Student: Which surface of the target, a DUF1697 domain-containing protein from Alphaproteobacteria, does this 65-residue minibinder cover?

Target: MTTYVALLYSVVLPLGRRLAMAELRAMAQGLGLHDPRTVGATGNLTFDSDKASISELEENLEAAFNVRFGKHVAIIVRNADAWRRLLRANPFRAEATADPQRVAVRVMRSPIPKGGENALARYISDERIAVAGGDLWIHFTGDPARSRLLSALGAGRLKGVGTLRNTNTLRRIGDAVTSARSSRADQK

Starting binder: SNLSWEERVDELNQFLIEQSEKLKKHPELEEKITKGFESLAGKYGYPPDVKKEVVEIFKSELAKQ

The two are predicted to dock like this:
């Protein structure tokens, strides 16, 4: 039994309704995923499973989501060890400690190819970016709502499926993963 | 909508992914798809100058599909 993290690309359903996290947990339960939990309200799910294939978990979650909610939404899955490696890879740890909402990662389904982030270079103003562990990390000193870099990401400038989370959310997911493993150990 | 700036970026990406598949079957829809993207960016509250630039980037990326 291994703990997994699933990140939803969208929590906006048809007709503009926001997905309730209880509905997401119910979907996971209906798939037979064990101990589904959500972190915040932005589509962060943890669960336990004996299934080892990340791509099968992603496909099953995406299919179930589409059937239940009438919209296809990309869902990126990482196991607990991969999640810890993501957290350790953060090249902006000091900045994240000072202000965790000023550091974010685009968690990629597939690693960014060497040099792939160069497509964003002309859109950087006061942000700093780095690829670490195949994911794109961003440190903001200005207003994200006016970021030309984020506009370029939204318009598809960087190839690949990826979803954004700030480091406060990443930490909370990490805490949930650690708590789930402790609960399993206690239940033996 | 009360989407965070992270969620807004992802919603625009979702639109591109969906519309790129549609464009492959219906190339005549390119202008309609571009106007749809501009409307969506406006709905998410991008300032006018930022919206103009993001639409130009979208046109360029859509043409590569």
């Amino acid at each position: 039994m291994t703990t997994y993290v699933a990140l939803l690309y969208s929590v906006v359903l048809p007709l503009g309704r926001r997905l309730a996290m209880a509905e997401l947990r119910a979907m996971a339960q209906g798939l037979g995923l064990h101990d589904p939990r959500t972190v915040g309200a932005t589509g962060n799910l943890t669960f336990d499973s004996d299934k080892a294939s990340i791509s099968e978990l992603e496909e099953n979650l995406e299919a179930a989501f589409n059937v239940r909610f009438g919209k296809h939404v990309a869902i990126i899955v990482r196991n607990a060890d991969a999640w810890r490696r993501l957290l350790r890879a953060n090249p902006f740890r000091a900045e994240a400690t000072a202000d965790p909402q000023r550091v974010a990662v685009r968690v990629m389904r597939s690693p960014i190819p060497k040099g792939g982030e160069n497509a964003l270079a002309r859109y950087i103003s006061d942000e700093r970016i780095a690829v670490a562990g195949g994911d794109l990390w961003i440190h903001f000193t200005g207003d994200p709502a006016r970021s030309r870099l984020l506009s370029a990401l939204g318009a598809g400038r960087l190839k690949g499926v990826g979803t954004l989370r700030n480091t406060n959310t990443l930490r909370r997911i990490g805490d949930a993963v650690t708590s789930a493993r402790s609960s399993r150990a206690d239940q033996k | 909508s009360n989407l965070s700036w992270e969620e807004r970026v992802d919603e625009l990406n979702q639109f591109l992914i969906e519309q790129s598949e549609k464009l492959k079957k219906h190339p005549e829809l390119e202008e309609k798809i571009t106007k749809g993207f501009e409307s969506l960016a406006g709905k998410y509250g991008y300032p006018p100058d930022v919206k103009k630039e993001v639409v130009e980037i979208f046109k360029s990326e859509l043409a590569k599909q």

Tutor: It covers the target helix around Leu150 to Ala155, with neighbouring strands and loops, mainly using its own first and third helices. Every structure and binding outcome here is computed rather than measured.

Student: What does the binder edit pair D49L+I57L do? In helix 3, Asp49 has no steady target contact, while Ile57 rests on target Tyr123, Ala152 and Ala155.

Tutor: The variant is predicted to bind far more weakly, so the start remains the current lead. No reliable pose emerges, and neither edit can be blamed alone.

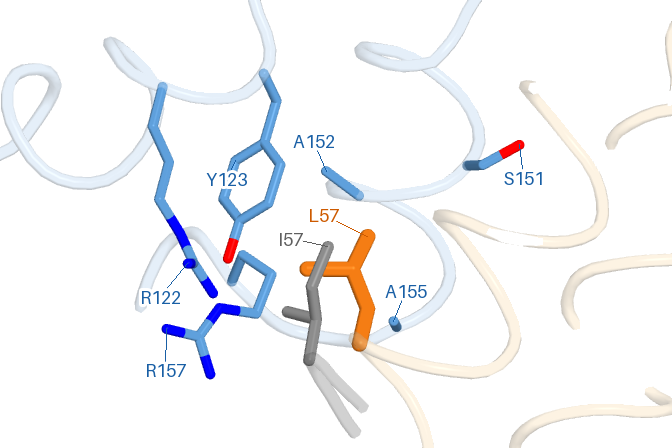
I57L near target Tyr123, Ala152 and Ala155, with the old side chain gray, the new one orange and target residues blue. Dashes in these pictures mark polar contacts in a single prediction; the description keeps to bonds found in a majority of the models.

Student: And E11L? Glu11, in helix 1, hydrogen-bonds to target Ser10, touches Val12 and forms a salt bridge with Lys71.

Tutor: Predicted binding is about the same, and the edit is dropped. Leucine keeps only the target Val12 contact, which binder Leu3 loses. The polar links seem to add little.

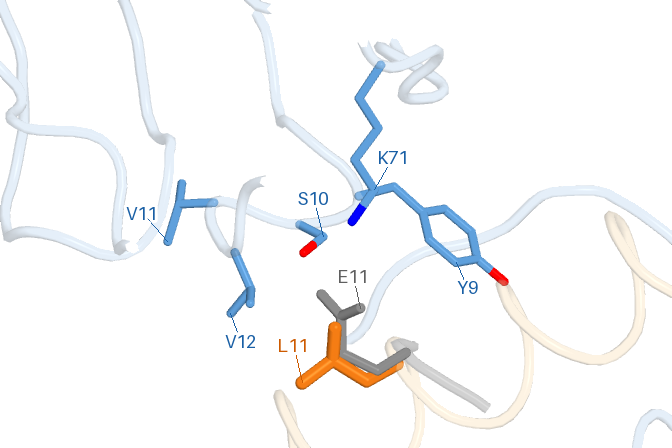
E11L beside target Ser10, Val12 and Lys71.

Student: What about N13D? Asn13, in helix 1, touches target Tyr9 and hydrogen-bonds to Arg106 and the backbone of Leu153 and Gly154.

Tutor: This design is predicted to bind more tightly and becomes the current lead. Asp13 forms a salt bridge with target Arg106, hydrogen-bonds to Tyr9 and keeps the backbone-to-backbone bond with Gly154. Binder Glu61 also gains a salt bridge to target Lys159. The added charge pairing may help, at least in this sequence.

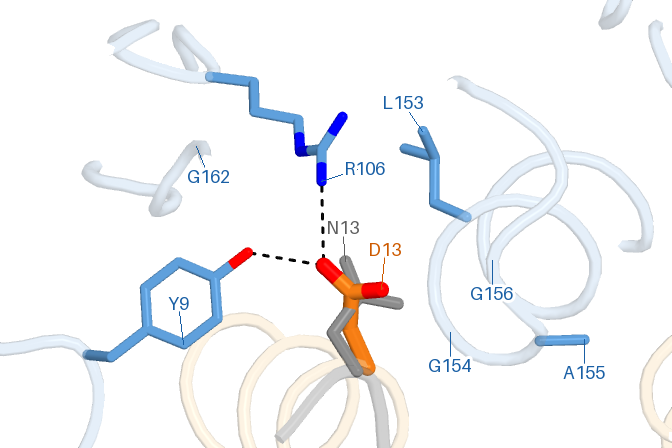
N13D among target Tyr9, Arg106 and Gly154.

Student: How does Y44L fare? Tyr44, in helix 2, has no steady target contact.

Tutor: Tighter binding is predicted, so Leu44 is carried forward. It has no steady contact either. Binder Ile57 gains target Ser151, while binder Asp13 and Pro47 lose contacts with target Gly154 and Arg146, respectively. These shifts don't explain the gain.

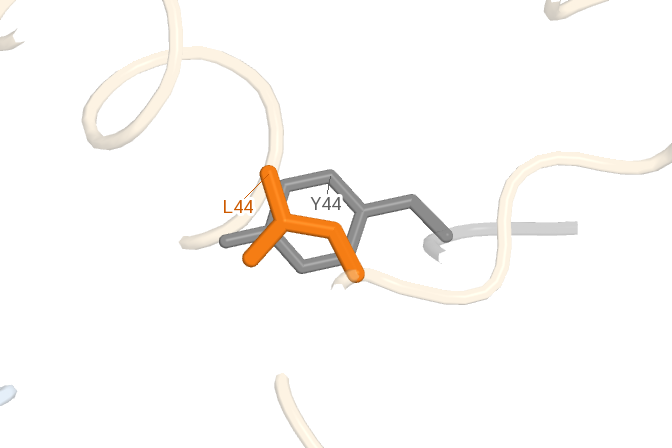
Y44L, with no target residue close enough to draw.

Student: And V9E? Val9, in helix 1, sits against target Leu150, Leu153 and Leu164.

Tutor: It is predicted to bind far more weakly than the current lead, so valine stays. Glu9 still touches target Leu153 and Leu164 and hydrogen-bonds to the Gly154 backbone, but loses Leu150. Burying a charge among leucines probably costs more than that bond repays.

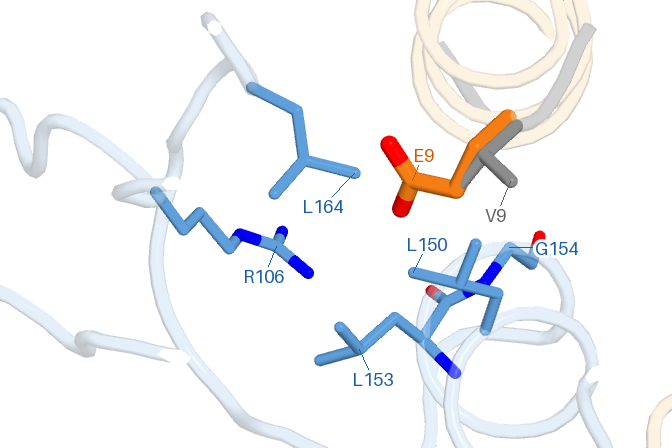
V9E among target Leu150, Leu153, Gly154 and Leu164.

Student: What happens with R8K+L16Y, in helix 1? Arg8 has no steady partner, and Leu16 only grazes target Ala155 and Gly156.

Tutor: The pair is predicted to bind more tightly, and both edits join the current lead. Lys8 makes no steady contact, but Tyr16 lies against target Ala155 and Gly156 and hydrogen-bonds to Lys159. Binder Asp13 regains its backbone bond with target Gly154. Tyrosine's longer reach is a plausible cause, though this trial doesn't isolate it.

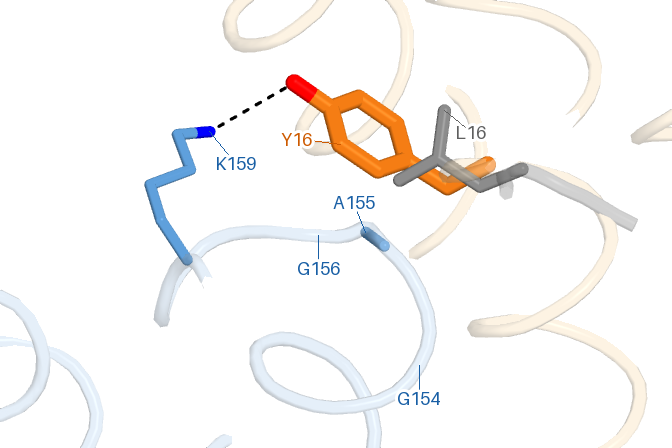
L16Y beside target Ala155, Gly156 and Lys159.

Student: And F15L+I57F? Phe15, in helix 1, has no steady contact, while Ile57 now touches target Tyr123, Ser151, Ala152 and Ala155.

Tutor: The prediction is weaker binding, so neither is kept. Leu15 stays off the target. Phe57 loses target Ala155 and gains a backbone hydrogen bond to Arg157. Binder Phe37 also loses target Ala155, and binder Tyr16 its hydrogen bond. The ring may crowd this patch, but F15L could contribute too.

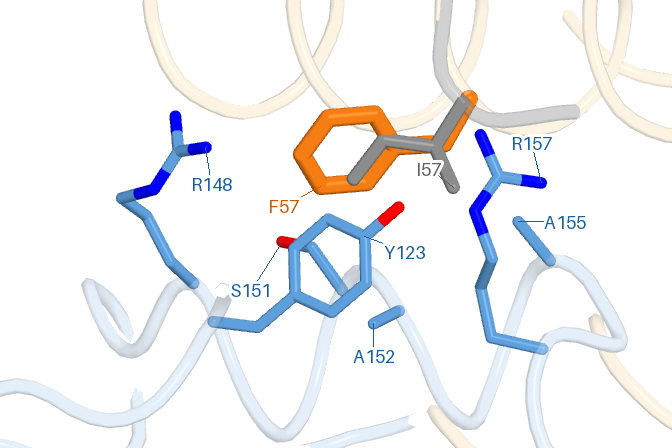
I57F near target Tyr123, Ser151, Ala152 and Arg157.

Student: What of K64D? Lys64, in helix 3, sits near the likewise positive target Arg157.

Tutor: Modelled binding hardly changes, and lysine stays. Asp64 has no steady contact, which suggests the repulsion it removes is minor.

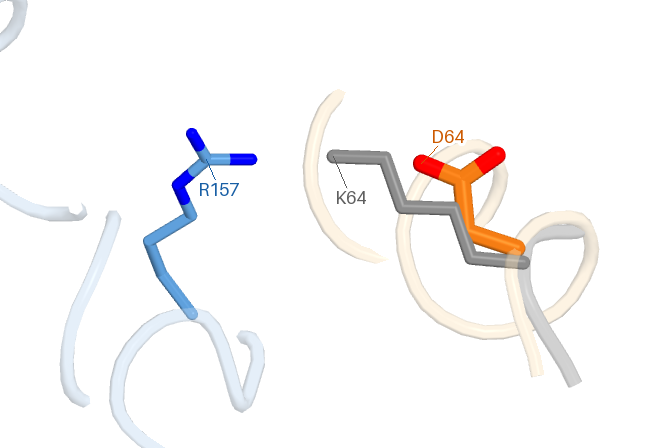
K64D near target Arg157.

Student: And E61L? Glu61, in helix 3, lies against target Arg157 and forms salt bridges with it and Lys159.

Tutor: This one is predicted to bind more weakly and is set aside. Leucine touches target Ala155, Gly156 and Arg157, but both salt bridges go, as does binder Tyr16's hydrogen bond. Nonpolar contact apparently cannot replace charge pairing here.

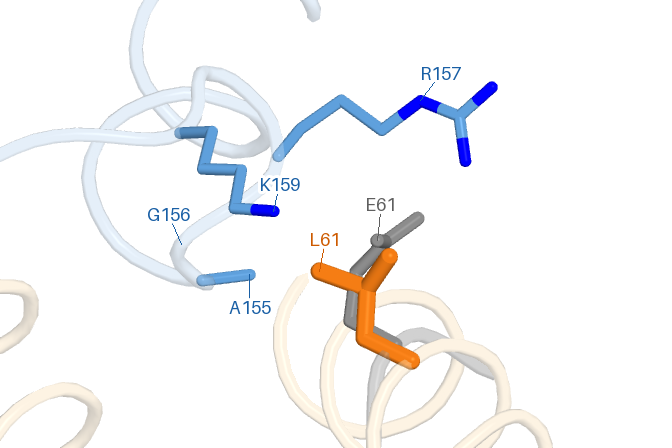
E61L beside target Ala155, Gly156, Arg157 and Lys159.

Student: How about W5P+D13N? Trp5, early in helix 1, touches target Ala104, Phe140, Pro144 and Leu150. Binder Asp13 engages target Tyr9, Arg106 and Gly154.

Tutor: Predicted binding is about level with the current lead, which stays. Pro5 touches target Pro144 and Ala145, and binder Asn13 hydrogen-bonds to target Tyr9, Arg106 and the Leu153 backbone. Either the edits offset each other or the salt bridge matters little in this background.

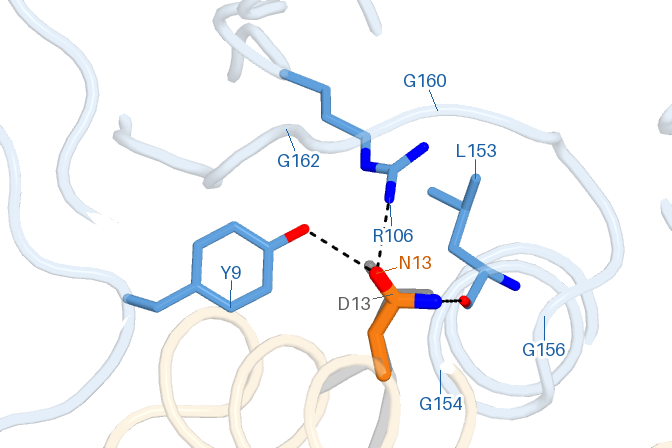
D13N among target Tyr9, Arg106, Leu153 and Gly154.

Student: And F37W? Phe37, in helix 2, rests on target Ala155.

Tutor: Far weaker binding is predicted, so phenylalanine remains. Trp37 still touches target Ala155, while binder Ile57 loses target Ser151. That hardly explains so large a drop, but the bigger ring may disturb the binder's own packing.

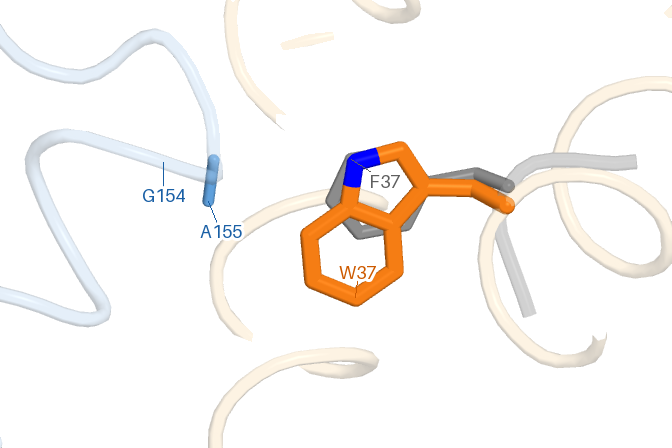
F37W beside target Gly154 and Ala155.

Student: What does W5P do alone, replacing the ring that lies on target Ala104, Phe140, Pro144 and Leu150?

Tutor: It leaves predicted binding essentially unchanged and isn't kept. Proline again touches target Pro144 and Ala145, and binder Glu6 loses its hydrogen bond to target Asn166. The ring seems dispensable, which also suggests D13N is roughly neutral in the current lead.

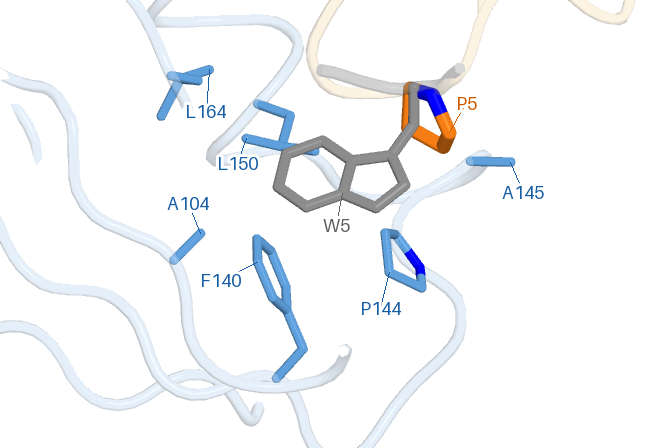
W5P near target Phe140, Pro144, Ala145 and Leu150.

Student: And E53F? Glu53, in helix 3, lies along target Arg148 and forms a salt bridge with it.

Tutor: No real change in binding is predicted, so the current lead holds. Phe53 touches target Tyr123, Arg148 and Ser151. That packing may replace the salt bridge, or the bridge may be worth little.

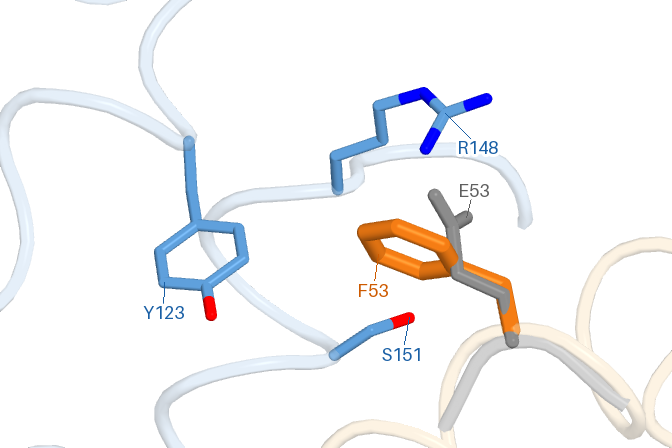
E53F beside target Tyr123, Arg148 and Ser151.

Student: What about W5L+E53A, which edits both the tryptophan on the target's Phe140 patch and the glutamate paired with target Arg148?

Tutor: The design is predicted to bind about as tightly, and neither edit is adopted. Leu5 touches target Pro144, Ala145 and Leu150, while binder Ala53 has no steady contact. Neither original side chain appears essential.

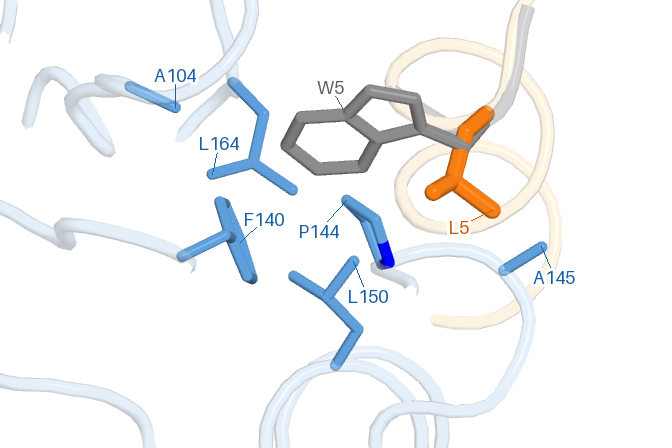
W5L near target Pro144, Ala145 and Leu150.

Student: And V54Q? Val54, in helix 3, touches target Ser151.

Tutor: Computed binding stays much the same, and valine is retained. Gln54 adds a hydrogen bond to target Ser151, while binder Ile57 loses contact with that serine, perhaps an even trade.

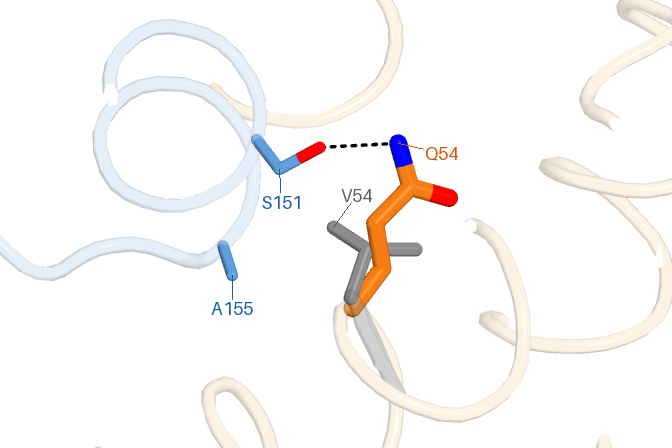
V54Q beside target Ser151 and Ala155.

Student: How does E61D fare, at the glutamate bridging target Arg157 and Lys159?

Tutor: It is predicted to bind more weakly, so Glu61 stays. Aspartate keeps the salt bridge to target Arg157 but not Lys159. Being one carbon shorter, it probably cannot reach both.

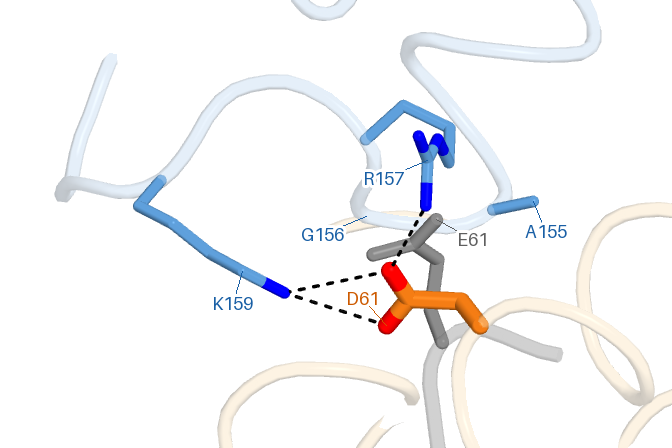
E61D near target Arg157 and Lys159.

Student: And W5D, where tryptophan covers target Ala104, Phe140, Pro144 and Leu150?

Tutor: The prediction shows no clear difference in binding, and tryptophan remains. Asp5 touches target Pro144 and Ala145, and binder Glu6 again loses its bond to target Asn166. This helix end may be exposed enough to accept a charge.

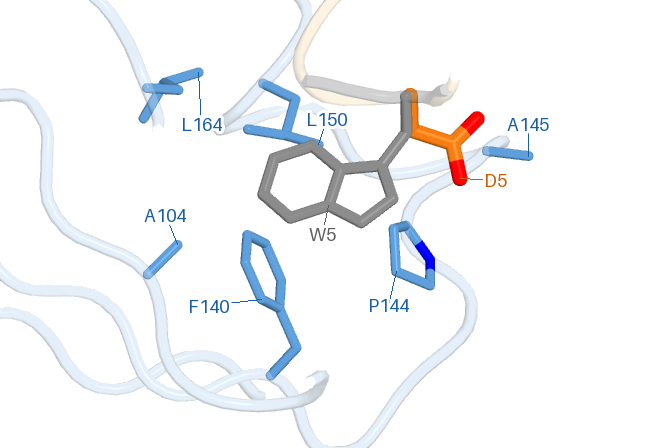
W5D near target Phe140, Pro144 and Ala145.

Student: What about P47W? Pro47, in the loop before helix 3, just brushes target Ala145 and Arg146.

Tutor: The variant is predicted to bind far more weakly and is discarded. Trp47 finds no steady contact. Binder helix 2 gains contacts with target Tyr123 and Arg157, while binder Leu3, Tyr16 and Ile17 lose links to target Val12, Lys159 and Val161, respectively. Proline may shape the loop that positions the helices.

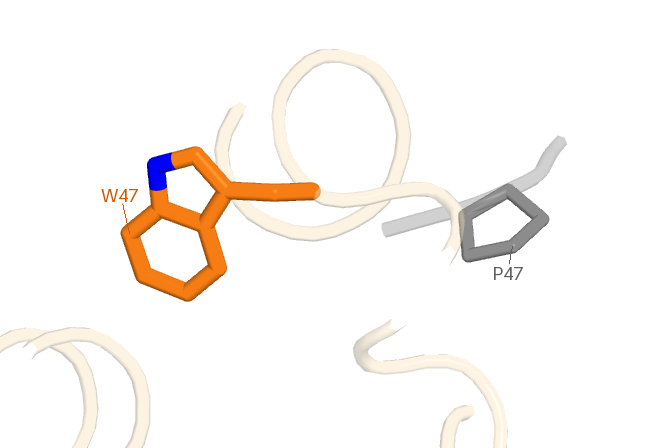
P47W, with the old binder laid onto the new pose and no target residue close enough to draw.

Student: Which design is best overall?

Tutor: The one carrying R8K+N13D+L16Y+Y44L, which has a confidently modelled interface and is predicted to bind far more tightly than the start.

Its sequence: SNLSWEEKVDELDQFYIEQSEKLKKHPELEEKITKGFESLAGKLGYPPDVKKEVVEIFKSELAKQ

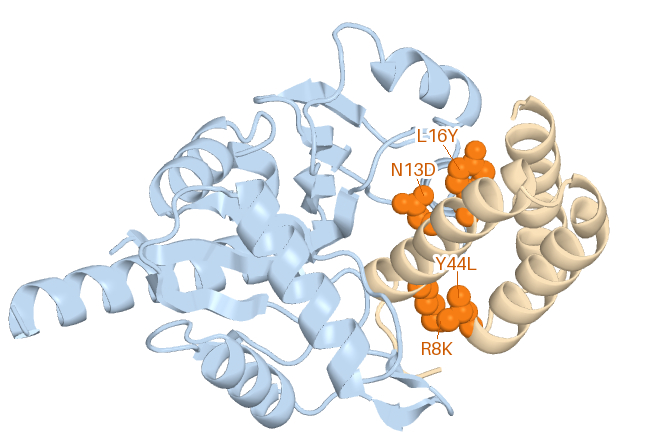
The whole final complex, with the target pale blue, the binder pale orange and side chains that differ from the start as orange spheres.

Student: So what does this target want from a binder?

Tutor: The predictions favor a nonpolar side chain such as Val9 against the target's leucines, and Glu61, long enough to pair with both target Arg157 and Lys159. Binder position 13 suits aspartate facing target Arg106, though asparagine seems comparable in the final background. They also favor binder Tyr16 and Ile57 around target Ala155, with the caveat that both positions change only in paired edits. Away from the interface, binder Leu44 is preferred to tyrosine.

Binder positions 5, 11, 53, 54 and 64 tolerate the replacements tried. The predictions argue against a charge at 9, a shorter or nonpolar residue at 61, and tryptophan in place of Phe37 or Pro47.